# Mutating a minibinder against a Nocardia Panacea domain-containing protein

The target is a Panacea domain-containing protein from Nocardia.

Target sequence: MAASFSAHDIAQWFVYWADTVDAEVTNLQVQKLLYYAQGHSLATSGRPLFDEPIEAWAEGPVVVDVYHDLQLFEHGPIDISLYVPEELEWDVFEPFESILTSTWDTYGSLATSAPRDSIHLESPWKETFEATGNNVIPLDRLGSFFSHKR

Starting binder sequence: PRFRRNHLREPPLDLGTEEGRRQQRIDELRDEVYEELYDIYQEFKEFKRSSGDKELAEEFRKTLKAMIDAAIRFFRRLEAQ

Predicted complex (target, then binder):
């Protein structure tokens, strides 16, 4: 069975949620939130929240398809009225709201940090970025990292 | 201060393969399309700030969103081939 959501669904949730608490998020901040949400889902349930791969780019973790969807906004805040569908049924997220809200509470206001953030020091991104070959962060490495707290 | 795709994609595309060269052409086309959409988005923000015509601003928003959604669908189909 595929994951319950696409990465696009989760990204839209985070942009929506940010708006409800009078915050704004950028493309790269959304990418960090996707990385953390996926890691937490793997650590707590053993299953991915979404199936799209997360790649290790110089700027941080990236879900490529979501990155492209948000490219319009460049480095600025994502405009909810242009990104989040008016007809999205928010009840579908209810079973996962604790993971999503916990991710936001922990990382939402910290997503924009100094030139190098903690993700660049974490083994899932760092070992993938420094290795040759496949740029995709392995799910088992991601789940293991978030299960063992840093 | 463009959001340059090649600065963010690591590792670089393998231009020795047809797959890599095709993706580069897609990326270049995407950059061109999103540059135009970004310009229209700036016009929308200025119009919304300055006009006072909330009904026309909402019509502008709906059209712009439809254009953005269409661009997203197009590049998804193109990359699925």
């Amino acid at each position: 069975m595929a994951a319950s959501f696409s990465a696009h669904d989760i990204a839209q949730w985070f942009v929506y949620w940010a708006d409800t608490v009078d915050a704004e998020v950028t493309n790269l901040q959304v990418q960090k939130l996707l990385y953390y949400a996926q890691g937490h889902s793997l650590a707590t349930s053993g299953r991915p929240l979404f199936d799209e791969p997360i790649e290790a780019w110089a700027e941080g973790p990236v879900v490529v398809d979501v990155y492209h969807d948000l490219q319009l906004f460049e480095h600025g805040p994502i405009d909810i009225s242009l990104y989040v569908p008016e007809e999205l049924e928010w009840d579908v997220f209810e079973p996962f709201e604790s993971i999503l809200t916990s991710t936001w509470d922990t990382y939402g206001s910290l997503a924009t940090s100094a030139p190098r953030d903690s993700i660049h020091l974490e083994s899932p991104w760092k070992e993938t970025f420094e290795a040759t070959g496949n740029n995709v962060i392995p799910l088992d490495r991601l789940g293991s990292f978030f299960s063992h707290k840093r | 201060p463009r959001f340059r795709r090649n600065h963010l994609r690591e590792p670089p595309l393998d231009l020795g393969t047809e797959e890599g060269r095709r993706q580069q052409r897609i990326d270049e086309l995407r950059d061109e399309v999103y540059e135009e959409l970004y310009d229209i988005y700036q016009e929308f923000k200025e119009f919304k700030r300055s006009s006072g015509d909330k009904e026309l601003a909402e019509e502008f928003r709906k059209t712009l969103k439809a254009m953005i959604d269409a661009a997203i669908r197009f590049f998804r189909r193109l990359e699925a081939q």

All structures and binding outcomes here are computed predictions, with no experimental measurement behind them.

## 1. Mutant E10A/I68S

E10A/I68S ranks better than the starting design and becomes the running best. In the binder's N-terminal loop, E10 hydrogen-bonds through its backbone to target N135, whereas A10 lies against target W57, plausibly a good partner for a small nonpolar side chain. In helix 2, I68 rests on target L72 and L82, but S68 only grazes L72.

The pose also shifts. Binder N6, L8 and P11 gain contacts with target H75, L28 and W57, respectively. Binder Y38 leaves target L72, R61 loses its salt bridge to target E86, and E79 moves away from the like-charged target D65. Better seating of the loop may outweigh the losses, but neither mutation can be credited separately.

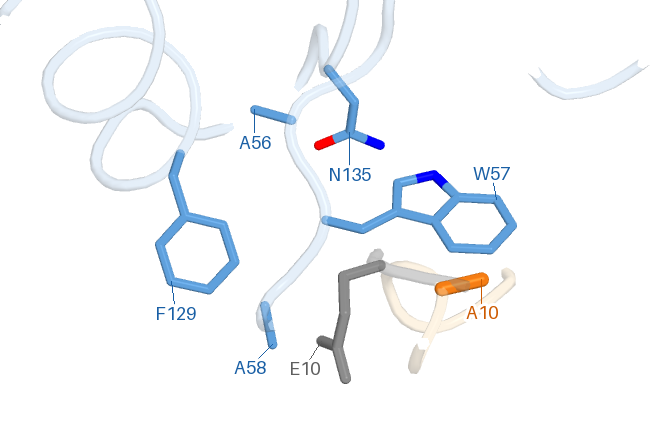
E10A beside target A56, W57, A58, F129 and N135, with the old side chain in gray, the new one in orange and target residues in blue. Here and below, any dashes link polar atoms that lie close in one sampled model; a bond that most other predictions lack is treated as absent in the text.

## 2. Mutant R76P

With R76P, the modelled interface deteriorates sharply. R76, in binder helix 2, forms a salt bridge with target D69, while proline makes no lasting contact with the target. Proline also lacks the backbone NH that a helix needs for hydrogen bonding, so the damage probably combines a lost charge pair with a disturbed helix.

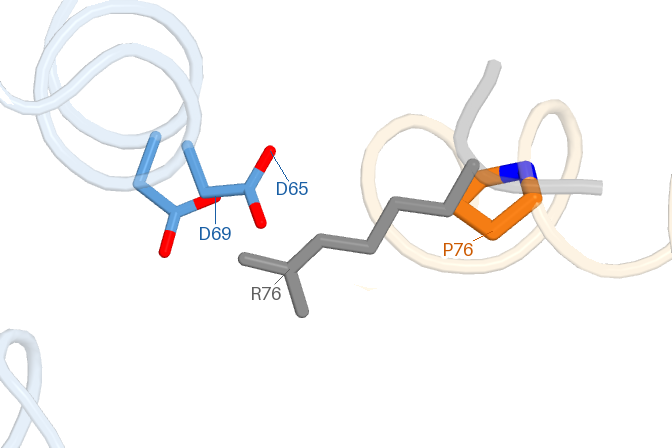
R76P with target D65 and D69.

## 3. Mutant R61Y

R61Y is predicted to bind more weakly than the running best. From helix 2, R61 lies along target S81 and L82 and hydrogen-bonds to the S81 backbone. Tyrosine keeps the L82 contact but gives up S81 and bonds to target D79 instead. Elsewhere, binder N6 trades its packing against target H75 for a hydrogen bond to target Y67, and target L72 gains binder L64 as a partner while losing Y41. A flexible, positive side chain seems to suit this acidic neighborhood better than a rigid ring.

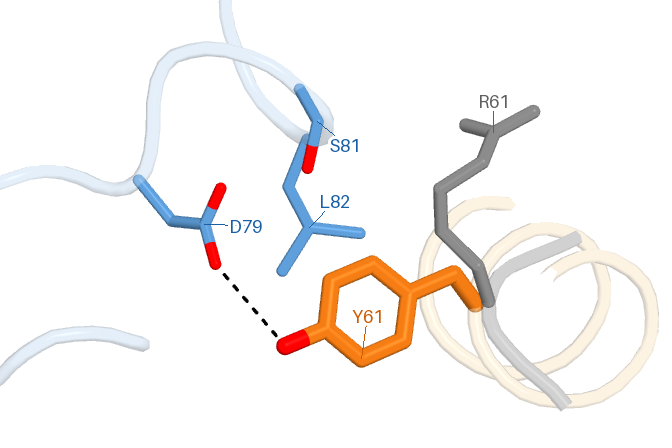
R61Y alongside target D79, S81 and L82.

## 4. Mutant P11M

P11M leaves the ranking essentially unchanged and is not carried forward. The loop proline touches target W57 and N135, and methionine retains only N135. Binder N6 also slips off target H75, and Y41 off target L72. These contacts appear individually dispensable, at least in this background.

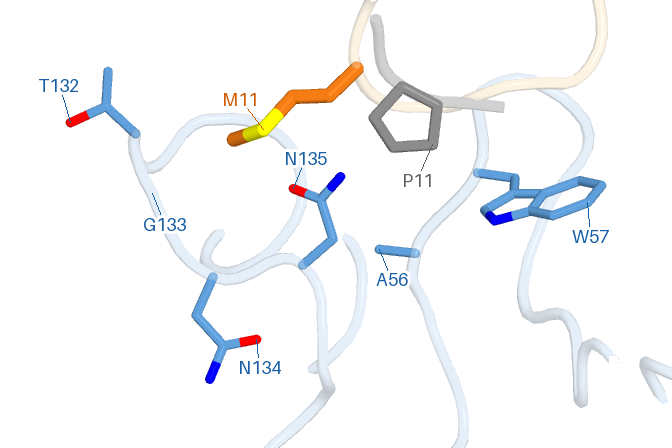
P11M among target A56, W57, T132, G133, N134 and N135.

## 5. Mutant H7N

The predicted effect of H7N is neutral, so the running best stands. In the binder loop, histidine only brushes target Y67, and asparagine comes just as lightly against target E59. Neither is really engaged, which probably explains why exchanging these polar residues matters so little.

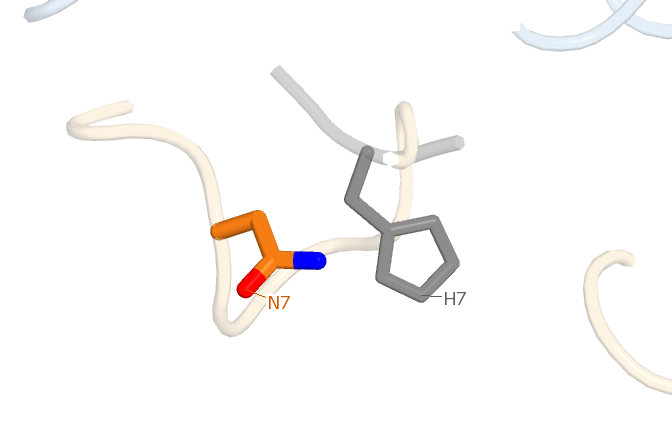
H7N with the old binder laid onto the new pose, where no target residue is near enough to be drawn.

## 6. Mutant F44W

F44W ranks about level with the running best and is set aside. F44, in helix 1, contacts target L82, and the larger tryptophan reaches target D79 as well. Binder R61 recovers its salt bridge to target E86, but E79 again approaches target D65, and H7 replaces N6 against target H75. There is room for a bigger ring here, although the gains and losses may simply cancel.

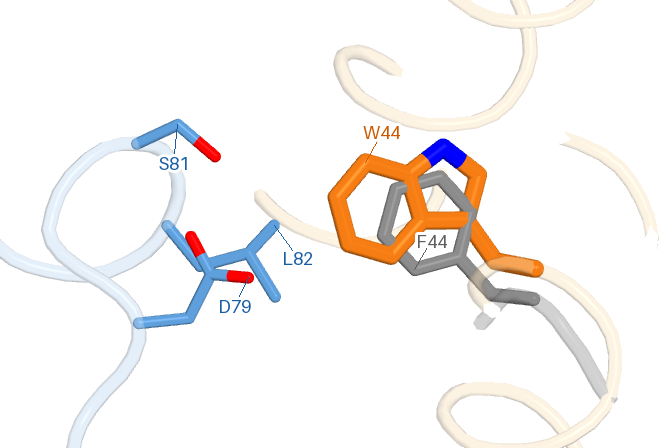
F44W next to target D79, S81 and L82.

## 7. Mutant R30S/D31Y

R30S/D31Y ranks far worse. These neighbors in binder helix 1 hold a polar patch of the target: R30 hydrogen-bonds to H68 and lies against H68 and Q71, while D31 hydrogen-bonds to Q71. The short serine hardly reaches Q71, and the tyrosine finds no stable partner. Binder H7 takes over from N6 against target H75 and bonds to it, evidently without making up the difference. Losing the helix's hydrogen bonds is the likely cause, though the share of each mutation is unknown.

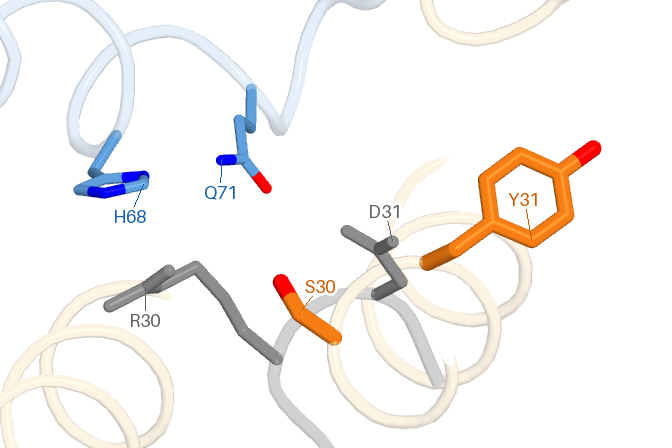
R30S/D31Y facing target H68 and Q71.

## 8. Mutant R30N/Y41R

The predicted effect of R30N/Y41R is strongly negative. The mutant cannot be placed reliably on the target, so only the old contacts can be interpreted. In helix 1, R30 engages target H68 and Q71, and Y41 sits among target L72, F73, D79 and L82. Asparagine may be too short for the first role, while arginine would bring a charge into a largely hydrophobic site. Either change, or both, could be responsible.

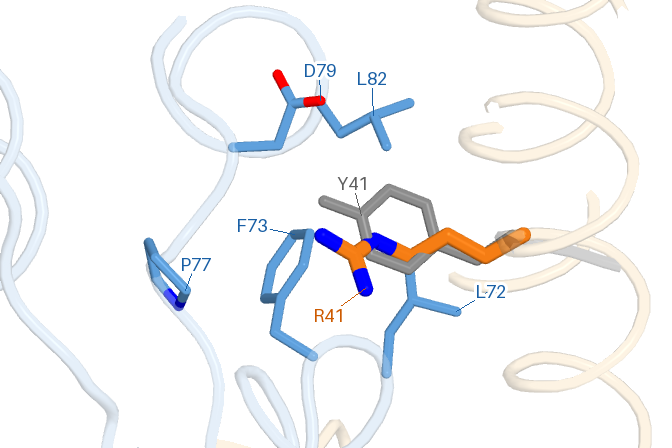
Y41R, with the mutant laid onto the earlier design's pose, near target L72, F73, P77, D79 and L82.

## 9. Mutant Y41M/R76G

Y41M/R76G is predicted to bind much more weakly. Methionine preserves the binder tyrosine's hydrophobic contacts with target L72, F73 and L82, but not its contact with D79. Glycine at binder position 76 abolishes the salt bridge to target D69 and may loosen helix 2, while binder R61 loses touch with target L82. The result echoes R76P and fits an important role for that arginine, although the methionine may contribute too.

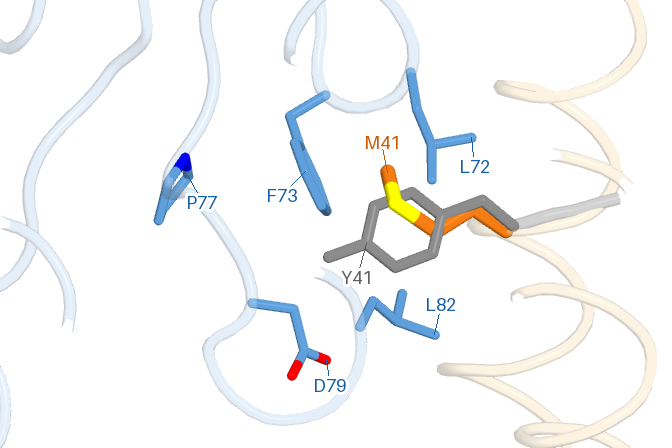
Y41M surrounded by target L72, F73, P77, D79 and L82.

## 10. Mutant N6L/R9G/F44Y

With N6L/R9G/F44Y the modelled interface improves, and this mutant becomes the running best. In the binder loop, leucine at position 6 keeps the asparagine's contacts with target E74 and H75 and extends to N27. Its backbone still bonds to target Y67, while a bond to E74 replaces those to H75.

R9G removes the binder's salt bridge and other contacts from that position to target E59, but preserves the backbone pairing with target A58. Next door, binder L8 gains a backbone-to-backbone bond with E59. In helix 1, Y44 only skims target D79, S81 and L82, where F44 sat against L82, and binder Y38 loses target F73.

My reading is that glycine's flexibility and leucine's nonpolar surface help the loop settle against the target's backbone, but the three mutations are not tested apart.

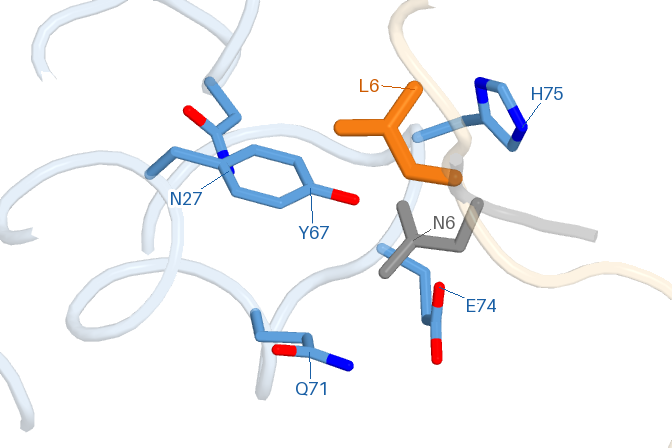
N6L with target N27, Y67, Q71, E74 and H75.

## 11. Mutant R61P/L64F

R61P/L64F ranks far below the running best. Proline gives up R61's hydrogen bond and packing with target S81, and scarcely meets L82. Farther along helix 2, phenylalanine adds target L72 to the L82 contact that leucine makes, while binder Y41 loses L72. Binder P1 and F3 pick up target H75 and Q71, respectively, but binder E35 comes close to the like-charged target E74. As with R61Y, the S81 bond is gone, and a proline in the helix or crowding by the new ring could deepen the loss.

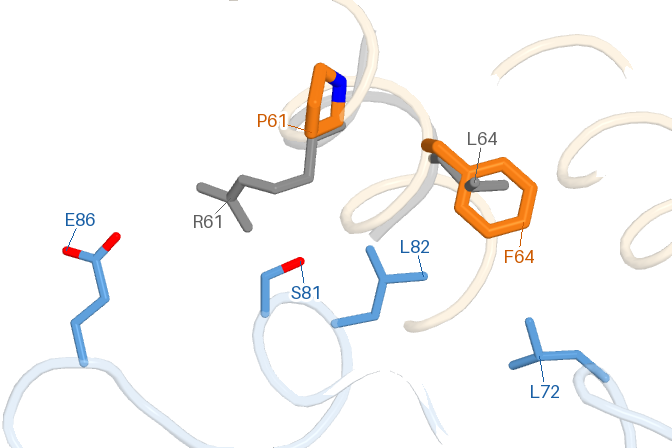
R61P/L64F near target L72, S81, L82 and E86.

## 12. Mutant R30Y/K65Y

R30Y/K65Y is predicted to weaken binding greatly. No trustworthy binding arrangement emerges, leaving the tyrosines' contacts unknown. The mutations remove the arginine that holds target H68 and Q71 from helix 1, and the lysine that lies against target L82 from helix 2. Bulky rings may fit poorly where flexible chains served. Serine, asparagine and tyrosine at binder position 30 all accompany large losses, which suggests that arginine matters, though each comes with a second mutation.

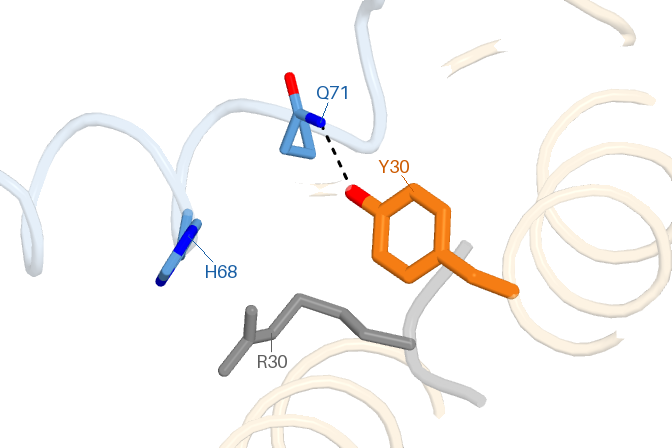
R30Y opposite target H68 and Q71.

## 13. Mutant Y41M

On its own, Y41M ranks worse. Of the tyrosine's target partners, methionine keeps F73 and L82 but loses L72 and D79. Binder L37 moves against L72, and the backbones of binder L6 and H7 gain bonds to target Q71 and Y67, respectively. Meanwhile, binder D31 loses its bond to target Q71, P11 leaves target N135, and R61 leaves target L82.

Hydrophobicity alone seems insufficient here: tyrosine's broad ring and polar tip probably span the site better. The drop is smaller than for Y41M/R76G, consistent with an added cost from R76G, although the backgrounds differ.

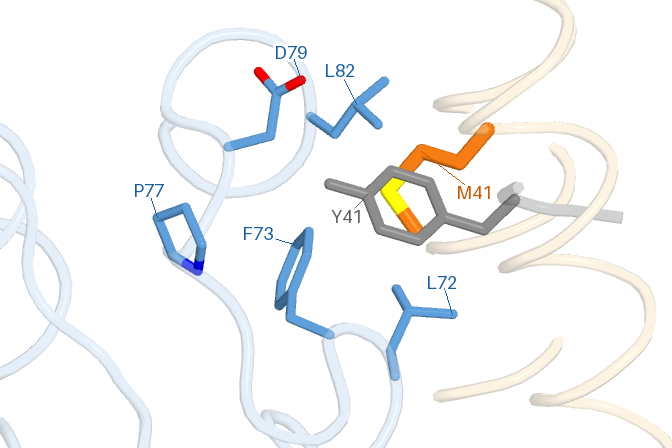
Y41M beside target L72, F73, P77, D79 and L82.

## 14. Mutant L8F/L37I/K65P

The predicted effect of L8F/L37I/K65P is heavily negative, and the binder's position on the target becomes too uncertain to read. In the running best, loop residue L8 nestles among target L28, W57, E59, V62 and Y67, with its backbone bonded to E59. Binder L37 in helix 1 only grazes target L72, and K65 in helix 2 rests on target L82. Phenylalanine could overfill the leucine's pocket, and proline could distort helix 2. The isoleucine looks the mildest change, but the effects cannot be separated.

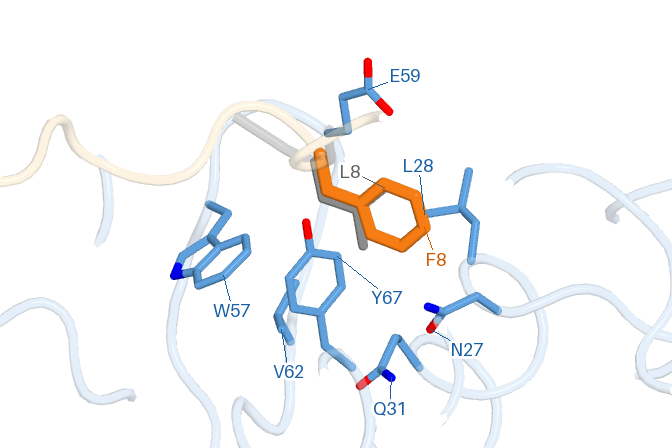
L8F amid target N27, L28, Q31, W57, E59, V62 and Y67.

## 15. Mutant R5K

R5K is predicted to bind more tightly and is carried forward as the running best. In the binder loop, arginine makes only glancing contact with target E74 and H75. Lysine keeps the positive charge and brushes target Y67 and Q71 as well. These faint contacts do not really explain the gain.

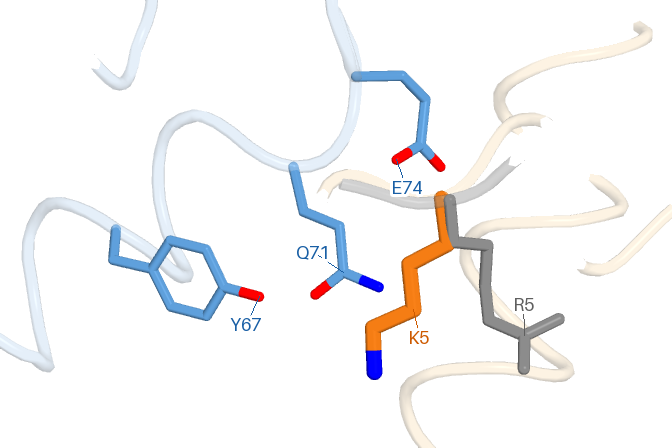
R5K close to target Y67, Q71 and E74.

## 16. Mutant K45Y

K45Y ranks worse, so the running best is retained. Neither lysine nor tyrosine at this helix 1 position keeps a persistent contact with the target. The interface offers no explanation, and any effect through the binder's own helix or surface charge is conjecture.

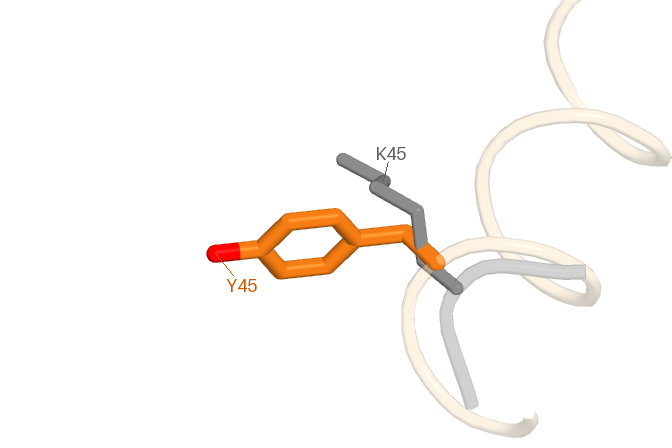
K45Y, with no target residue close enough to be drawn.

## The final design and what the target favors

The best design overall comes from mutant 15 and carries R5K/N6L/R9G/E10A/F44Y/I68S. It ranks far better than the start, and its interface is predicted with confidence.

Final binder sequence: PRFRKLHLGAPPLDLGTEEGRRQQRIDELRDEVYEELYDIYQEYKEFKRSSGDKELAEEFRKTLKAMSDAAIRFFRRLEAQ

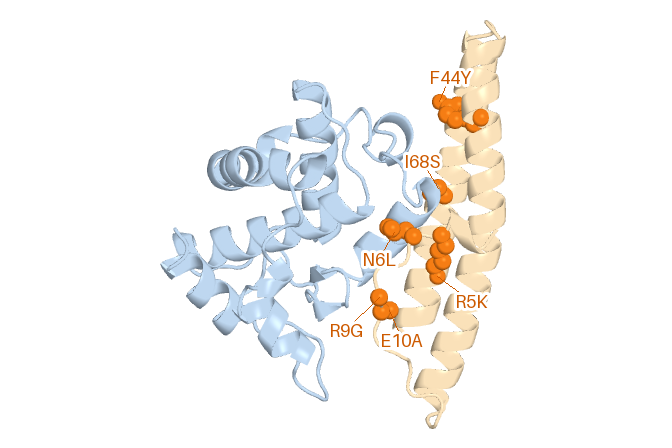
The whole final complex, with the target in pale blue, the binder in pale orange and side chains that differ from the start as orange spheres.

The predictions favor a binder whose N-terminal loop lies closely along the target, and every improvement includes a mutation in that loop. Binder L8 fills the pocket around target L28, W57, V62 and Y67, while L6 lies against target N27, Y67, E74 and H75. The backbones of L8 and G9 pair with target E59 and A58. Small residues at binder positions 9 and 10 and leucine at 6 are favored as parts of combinations, whereas lysine at 5 helps by itself.

On the helices, the predictions favor tyrosine at binder position 41 for the patch formed by target L72, F73, D79 and L82, with binder Y34, L64 and K65 making contacts around it. Polar interactions flank this patch: binder R61 with the backbone of target S81, R76 with target D69, and R30 and D31 with target H68 and Q71. Single mutations support keeping Y41, R61 and R76, while the case for R30, D31 and L8 rests on contacts and combined mutants.

The changes to avoid, on these predictions, are replacing those arginines, swapping Y41 for methionine and putting proline into helix 2. Extra aromatic bulk is no shortcut either, since it makes no appreciable difference as tryptophan at binder position 44 and ranks worse as tyrosine at 45 or 61.